# Designing a minibinder for DNA distortion polypeptide 3

The target is DNA distortion polypeptide 3 from Gammaproteobacteria, and the sequence used here may represent a single domain of it.

Target sequence: MKYLVKEFINEKYSKAVNILKDNLKEHYHVFYGVRLSEILFPTSEYGTDAFFKEFELINSVILPLVIFDFIDRKPIMVIGFEEVPGIDSLIDSGMEVVFLDGLSDLLLVEKLMPLFD

Starting binder, a 64-residue minibinder: MSLEEWIERRFALFESFKKQIIELLRDEGSSDEEIRKALKEFFKRYKKYFRKELKEALRRFRRR

In silico complex, binder last:
């Protein structure tokens, strides 16, 4: 046996995905475990040392919850129950970052209310 | 969709979230007092959100 299937997502995040999926407007979708380099790209000139340094930084980070707007095909918000890795890069790019304590906070946070239907 | 239907959907959303918040907190073992406190905060925040959205909706539904 060469490979084992691992537990990808914990119970809290799996419940959070379901809550968001059940309540988000039709054009918003939630993904878990998106690598930061999938949604950000360095602004430095390609092939320079600055570019590679910036890319390595964002390529080392895996995000918790990311909400995408499927009309614009862009991410709009990152949500976590613990400190979000790469937060400086996310804020610099204009991304909304939300830190929550418990599952019920998904329905209590004013920033999320406009996204629900 | 009429303004009345839009308002009804926002009240339905409020009731749905209220029920979900109660269920989530009970599942986590929260006390009745903790649940009451969370609902009071939810009512406050949702009212603020609803007032903001209603103002925008009135502008849209009255536009020619």
């Amino acid at each position: 046996m060469k490979y084992l299937v691992k537990e990808f997502i914990n119970e809290k995040y799996s419940k959070a995905v379901n809550i968001l999926k059940d309540n988000l407007k039709e054009h918003y979708h939630v993904f878990y475990g998106v690598r930061l380099s999938e949604i950000l790209f360095p602004t430095s000139e390609y092939g320079t040392d600055a570019f590679f340094k910036e890319f390595e930084l964002i390529n080392s980070v895996i995000l918790p919850l990311v909400i995408f707007d499927f009309i614009d095909r862009k991410p709009i918000m990152v949500i976590g129950f613990e400190e979000v890795p790469g937060i400086d890069s996310l804020i610099d790019s204009g991304m909304e970052v939300v830190f929550l304590d418990g599952l019920s906070d998904l329905l209590l946070v004013e920033k999320l209310m406009p996204l629900f239907d | 969709m009429s303004l009345e239907e839009w308002i009804e959907r926002r009240f339905a959303l409020f009731e749905s979230f209220k029920k979900q918040i109660i269920e989530l907190l009970r599942d986590e073992g929260s006390s009745d007092e903790e649940i009451r406190k969370a609902l009071k905060e939810f009512f406050k925040r949702y009212k603020k959100y609803f007032r903001k959205e209603l103002k925008e909706a009135l502008r849209r539904f009255r536009r020619r």

The target's site combines helical residues (Ile19, Asn23, Leu103, Ser104, Leu107, Leu108, Glu110, Met113 and Pro114) with the loop residues Phe116 and Asp117. It is largely hydrophobic, with polar and acidic groups interspersed, and the binder meets it with two helices.

All structures and binding effects here are computational estimates that experiments would have to confirm. Each step makes substitutions in the running best, initially the starting binder, and is compared with it.

## Step 1: Phe17Leu

Phe17Leu is expected to give a much stronger binder. On the binder's first helix, Phe17 lies against the target's Asn23, Leu107 and Phe116. Leucine gives up Asn23 but keeps both hydrophobic partners, and the binder's Leu13 now reaches Phe116 too. The smaller side chain may let the helix settle more snugly. This becomes the running best.

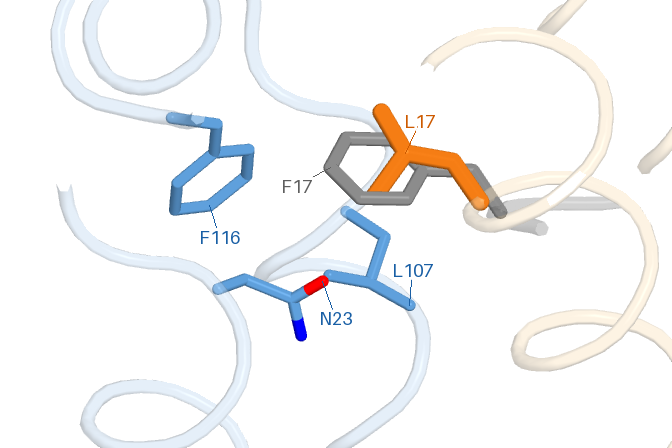
Phe17Leu beside the target's Asn23, Leu107 and Phe116, with the old side chain gray, the new one orange and target residues blue. Each close-up shows one of several predicted models, with close polar atoms joined by dashes; some don't hold up in repeat predictions, and the text doesn't count them.

## Step 2: Leu24Tyr

With Leu24Tyr, a much weaker binder is expected. Leu24, on the first helix, nestles against the target's Ile19, Leu103 and Ser104. Tyrosine keeps Ile19 but trades the others for Leu107, and the binder's Arg10 loses its salt bridge to the target's Asp117. The ring is probably too bulky here, and leucine stays.

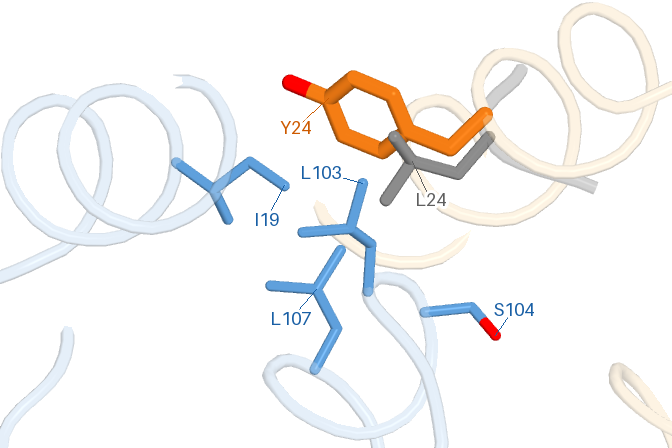
Leu24Tyr with the target's Ile19, Leu103, Ser104 and Leu107.

## Step 3: Leu13Phe and Lys48Asp

This pair is expected to make a far weaker binder. On the first helix, Phe13 keeps the target's Phe116 and adds Asp117, but the binder's Leu17 loses Phe116. On the second helix, Asp48 forfeits lysine's salt bridge to the target's Glu110 and may repel that acid. Either substitution could be responsible, and neither is kept.

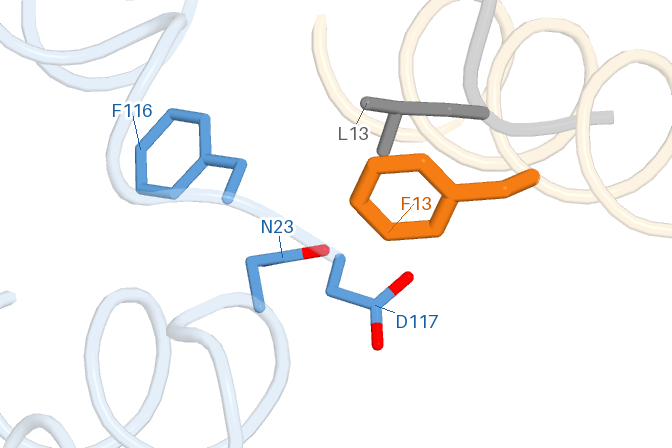
Leu13Phe with the target's Asn23, Phe116 and Asp117.

## Step 4: Leu13Phe and Phe42Leu

Leu13Phe with Phe42Leu also yields what is expected to be a much weaker binder. Phe13 still touches the target's Phe116, and the binder's Leu17 again loses it, suggesting crowding. On the second helix, Phe42 spans the target's Leu108 and Met113, whereas leucine reaches only Leu108. The two effects cannot be separated, and both substitutions are dropped.

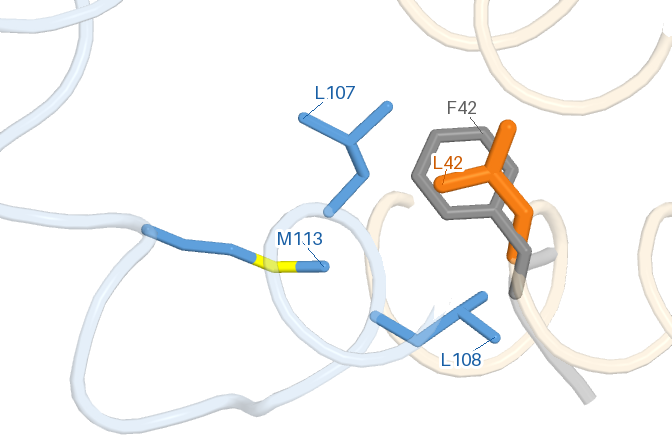
Phe42Leu with the target's Leu107, Leu108 and Met113.

## Step 5: Gln20Lys

The Gln20Lys variant is expected to be a far weaker binder. Gln20, on the first helix, hydrogen-bonds to the target's Asn23 and rests on Leu107. Lysine merely grazes these residues and the target's Asp22. A neutral amide, able to both donate and accept hydrogen bonds, seems the better partner for asparagine, and glutamine remains.

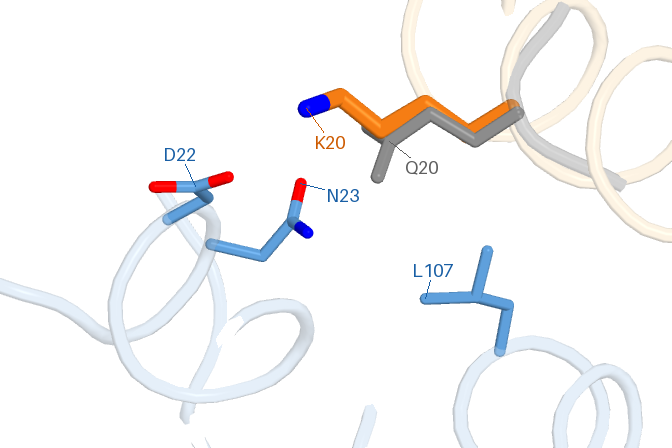
Gln20Lys with the target's Asp22, Asn23 and Leu107.

## Step 6: Leu13Ile and Leu25Asn

A weaker binder is expected from this combination. Ile13 touches the target's Asp117 instead of Phe116, while Asn25, also on the first helix, replaces leucine's packing on the target's Ser104 with a hydrogen bond. The binder's Glu41 gains contact with the target's Leu108, but Arg10 loses its salt bridge to Asp117. The gains apparently do not cover the losses, so the pair is discarded.

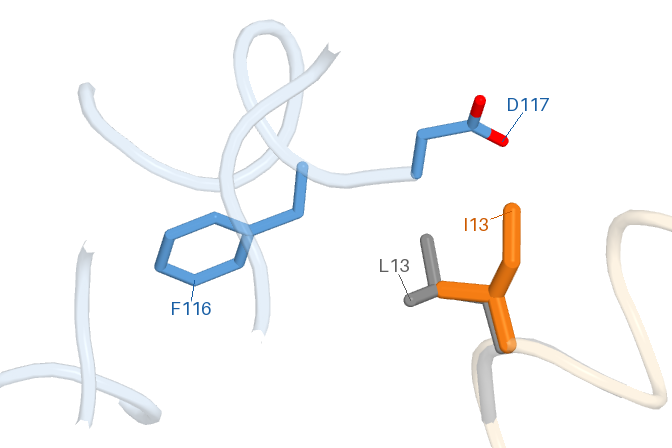
Leu13Ile with the target's Phe116 and Asp117.

## Step 7: Glu28Ala and Tyr46Phe

Together, Glu28Ala and Tyr46Phe are expected to produce a much weaker binder. Beforehand, Glu28 on the first helix only brushes the target's Leu103, and Tyr46 on the second lies against Met113. The variant cannot be placed reliably on the target, so contacts cannot tell us which substitution matters. The running best is unchanged.

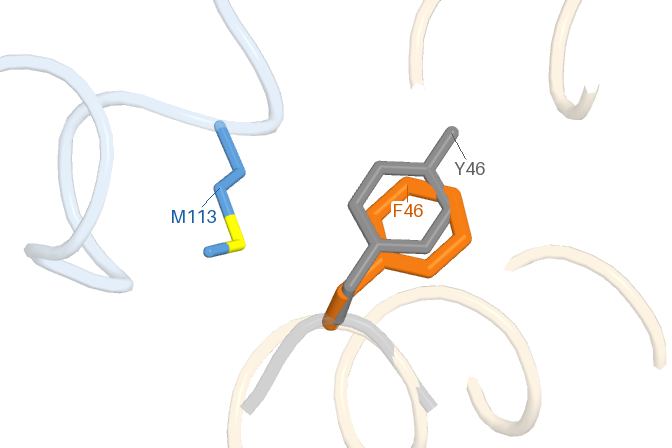
Tyr46Phe near the target's Met113, with the variant overlaid on the earlier design's pose.

## Step 8: Tyr46Gln

Tyr46Gln alone gives a design expected to be a far weaker binder. Glutamine scarcely reaches the target's Met113, and the binder's Phe42 loses that residue as well. The binder's Leu13 gains contact with the target's Asp117 as Arg10's salt bridge to it disappears. Tyrosine's broad ring probably helps hold the methionine, and it stays.

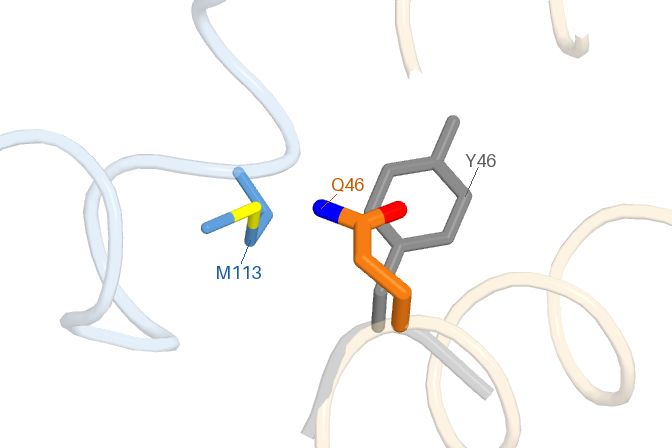
Tyr46Gln with the target's Met113.

## Step 9: Arg45Ala

With Arg45Ala, the design is expected to be a stronger binder. Arg45, on the second helix, hydrogen-bonds to the backbone of the target's Leu108 and leans on Glu110. Alanine keeps only the Glu110 contact, so the contacts do not explain the gain. Perhaps alanine favors the helix, or immobilizing arginine costs more than its bond returns. This is the new running best.

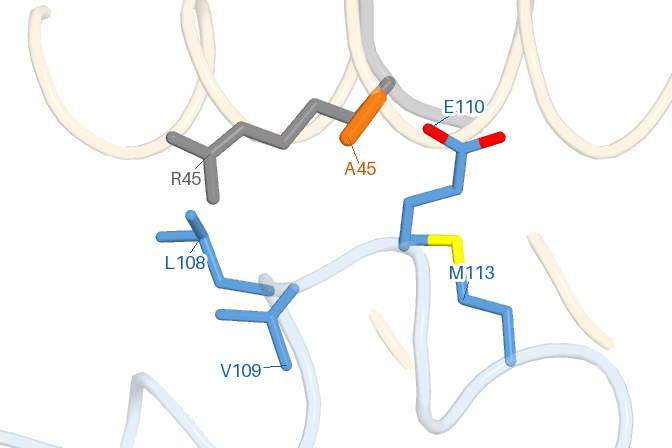
Arg45Ala with the target's Leu108, Val109, Glu110 and Met113.

## Step 10: Leu24Ile and Ala57Phe

These substitutions are expected to make a stronger binder. In the running best, Leu24 touches the target's Ile19 and Ser104, and isoleucine adds Leu103. Position 57, on the second helix, has no lasting target contact before or after. Closer packing at 24 is a plausible cause, though neither substitution is tested alone. Both are carried forward.

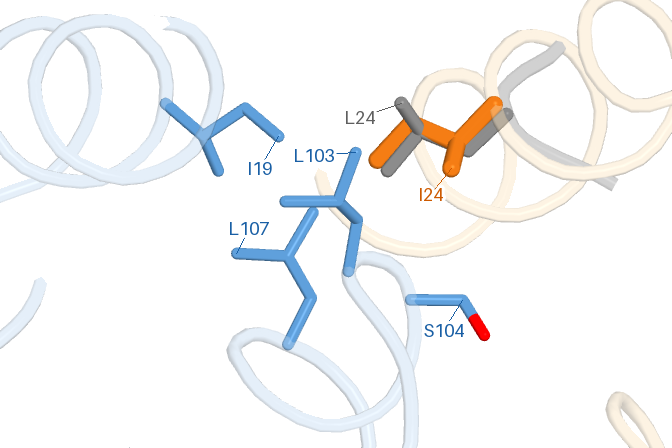
Leu24Ile with the target's Ile19, Leu103, Ser104 and Leu107.

## Step 11: Leu13Met and Tyr49Phe

Here the expectation is an about equally strong binder. Leu13 by now touches the target's Phe116 and Asp117; methionine keeps Phe116 and exchanges Asp117 for Met113. On the second helix, Phe49 covers the target's Met113 and Pro114 as tyrosine does. Hydrophobic packing seems preserved at both positions, and the running best stands.

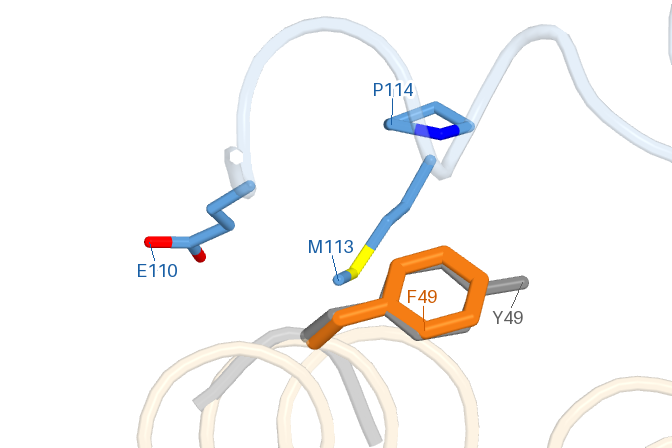
Tyr49Phe with the target's Glu110, Met113 and Pro114.

## Step 12: Tyr49Phe

By itself, Tyr49Phe is expected to leave binding about the same. Either ring sits against the target's Met113 and Pro114, which suggests that the hydroxyl contributes little. Tyrosine is retained.

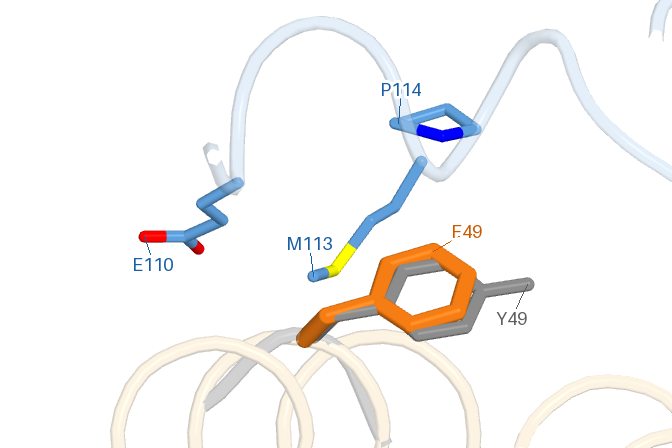
Tyr49Phe, made alone, beside the target's Glu110, Met113 and Pro114.

## Step 13: Leu17Ala and Gln20Met

A much weaker binder is expected when Leu17Ala joins Gln20Met. Alanine removes most of the side chain that meets the target's Leu107 and Phe116, and methionine lacks the amide that bonds to Asn23. Either loss could matter, but no dependable binding arrangement emerges to examine. Neither substitution is kept.

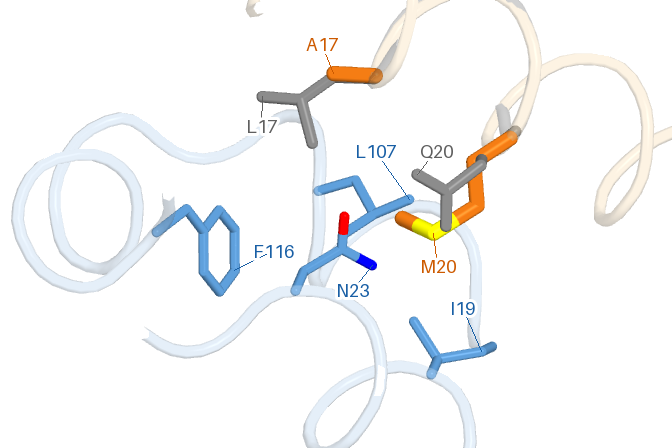
Gln20Met and Leu17Ala with the target's Ile19, Asn23, Leu107 and Phe116, the variant overlaid on the earlier design's pose.

## Step 14: Glu4Pro and Tyr49Phe

This variant is expected to be about as strong a binder as the running best. Position 4 makes no stable target contact as either residue, and proline is probably tolerated because it sits so near the start of the first helix. Phe49 again keeps the target's Met113 and Pro114. The pair is not adopted.

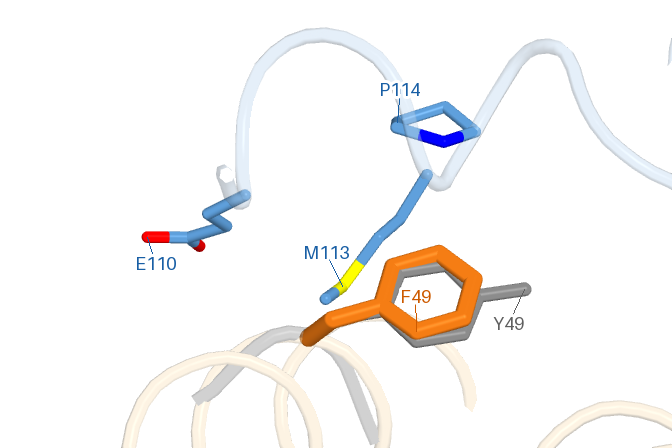
Tyr49Phe near the target's Glu110, Met113 and Pro114.

## Step 15: Phe42Gln

Phe42Gln is expected to give a weaker binder. Like leucine earlier, glutamine keeps the target's Leu108 but loses Met113, and it brings a polar amide to a hydrophobic patch. Spanning both residues appears to matter, so phenylalanine stays.

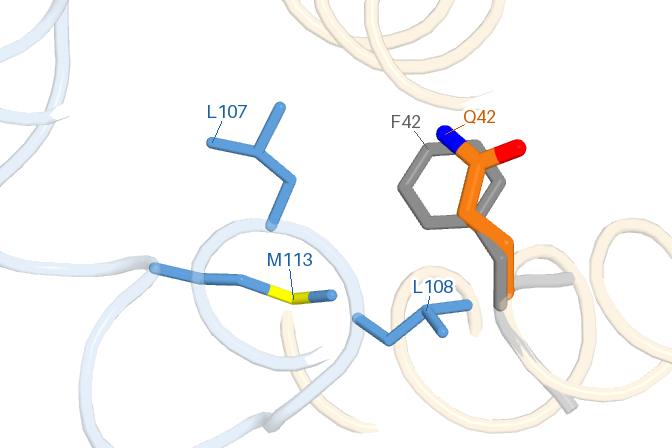
Phe42Gln with the target's Leu107, Leu108 and Met113.

## Step 16: Lys37Glu

Lys37Glu should make neither a stronger nor a weaker binder, according to the prediction. This second-helix position has no persistent target contact with either side chain, which probably explains why reversing its charge matters little. Lysine remains.

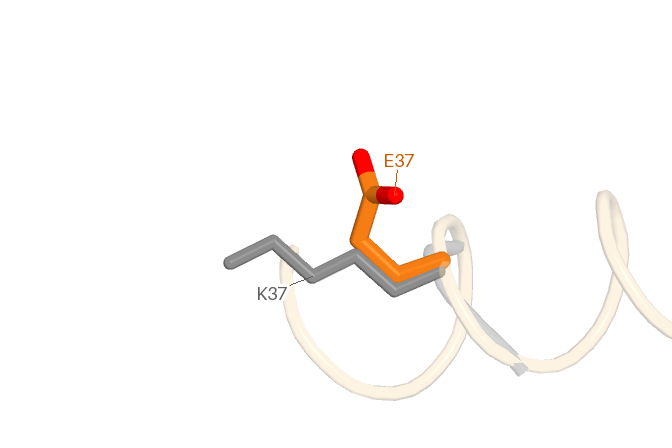
Lys37Glu, with no target residue close enough to be drawn.

## Step 17: Phe42Trp and Tyr49Phe

With Phe42Trp and Tyr49Phe, a weaker binder is expected. Tryptophan keeps the target's Leu108 and hydrogen-bonds to the backbone of Leu107, but loses Met113. The binder's Lys48 also loses its packing against the target's Glu110. Phe49 keeps its contacts and has little effect alone, so the larger ring at 42 is the likely cause. The pair is dropped.

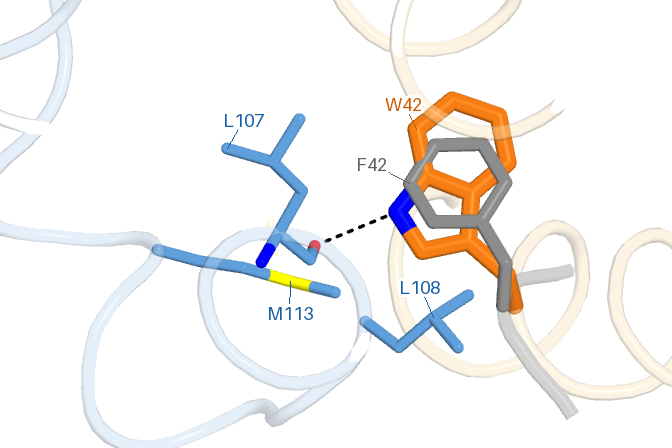
Phe42Trp with the target's Leu107, Leu108 and Met113.

## The resulting design

The best design overall comes from step 10 and carries Phe17Leu, Leu24Ile, Arg45Ala and Ala57Phe. It is expected to be a much stronger binder than the starting design, and its interface is modelled with confidence.

Final sequence: MSLEEWIERRFALFESLKKQIIEILRDEGSSDEEIRKALKEFFKAYKKYFRKELKEFLRRFRRR

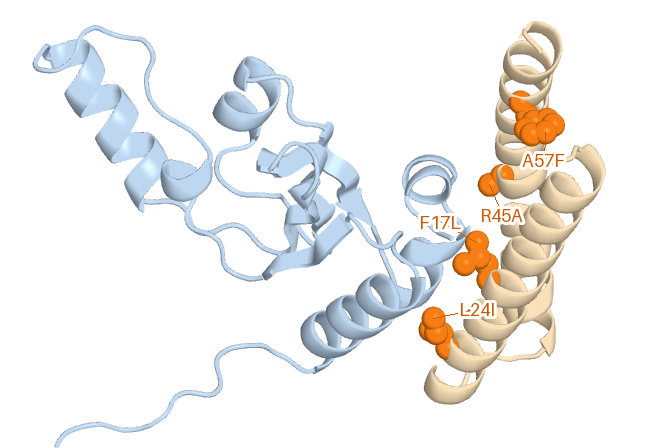
The final complex, with the target pale blue, the binder pale orange and side chains that differ from the start as orange spheres.

## What this target wants from a binder

On the binder's first helix, the predictions favor medium-sized aliphatic side chains: leucine or methionine at 13 and leucine at 17 around the target's Phe116, Ile21 against Leu107 and Leu108, isoleucine or leucine at 24 beside Ile19, and Leu25 over Ser104. Among them, the amide of Gln20 suits the target's Asn23.

On the second helix, they favor aromatic rings around the target's Met113: phenylalanine at 42, tyrosine at 46, and either at 49. Alanine is preferred to arginine at 45. The binder's Lys48 packs against the target's Glu110 and Lys52 forms a salt bridge with it, so positive charge probably suits this edge.

The predictions argue against aromatic bulk at 17 and 24, lysine at 20, and glutamine at 42 or 46. Phenylalanine at 13, leucine or tryptophan at 42 and aspartate at 48 also look unfavorable, though each appears only in combination. Throughout, a new hydrogen bond seems a poor exchange for well-fitted hydrophobic packing.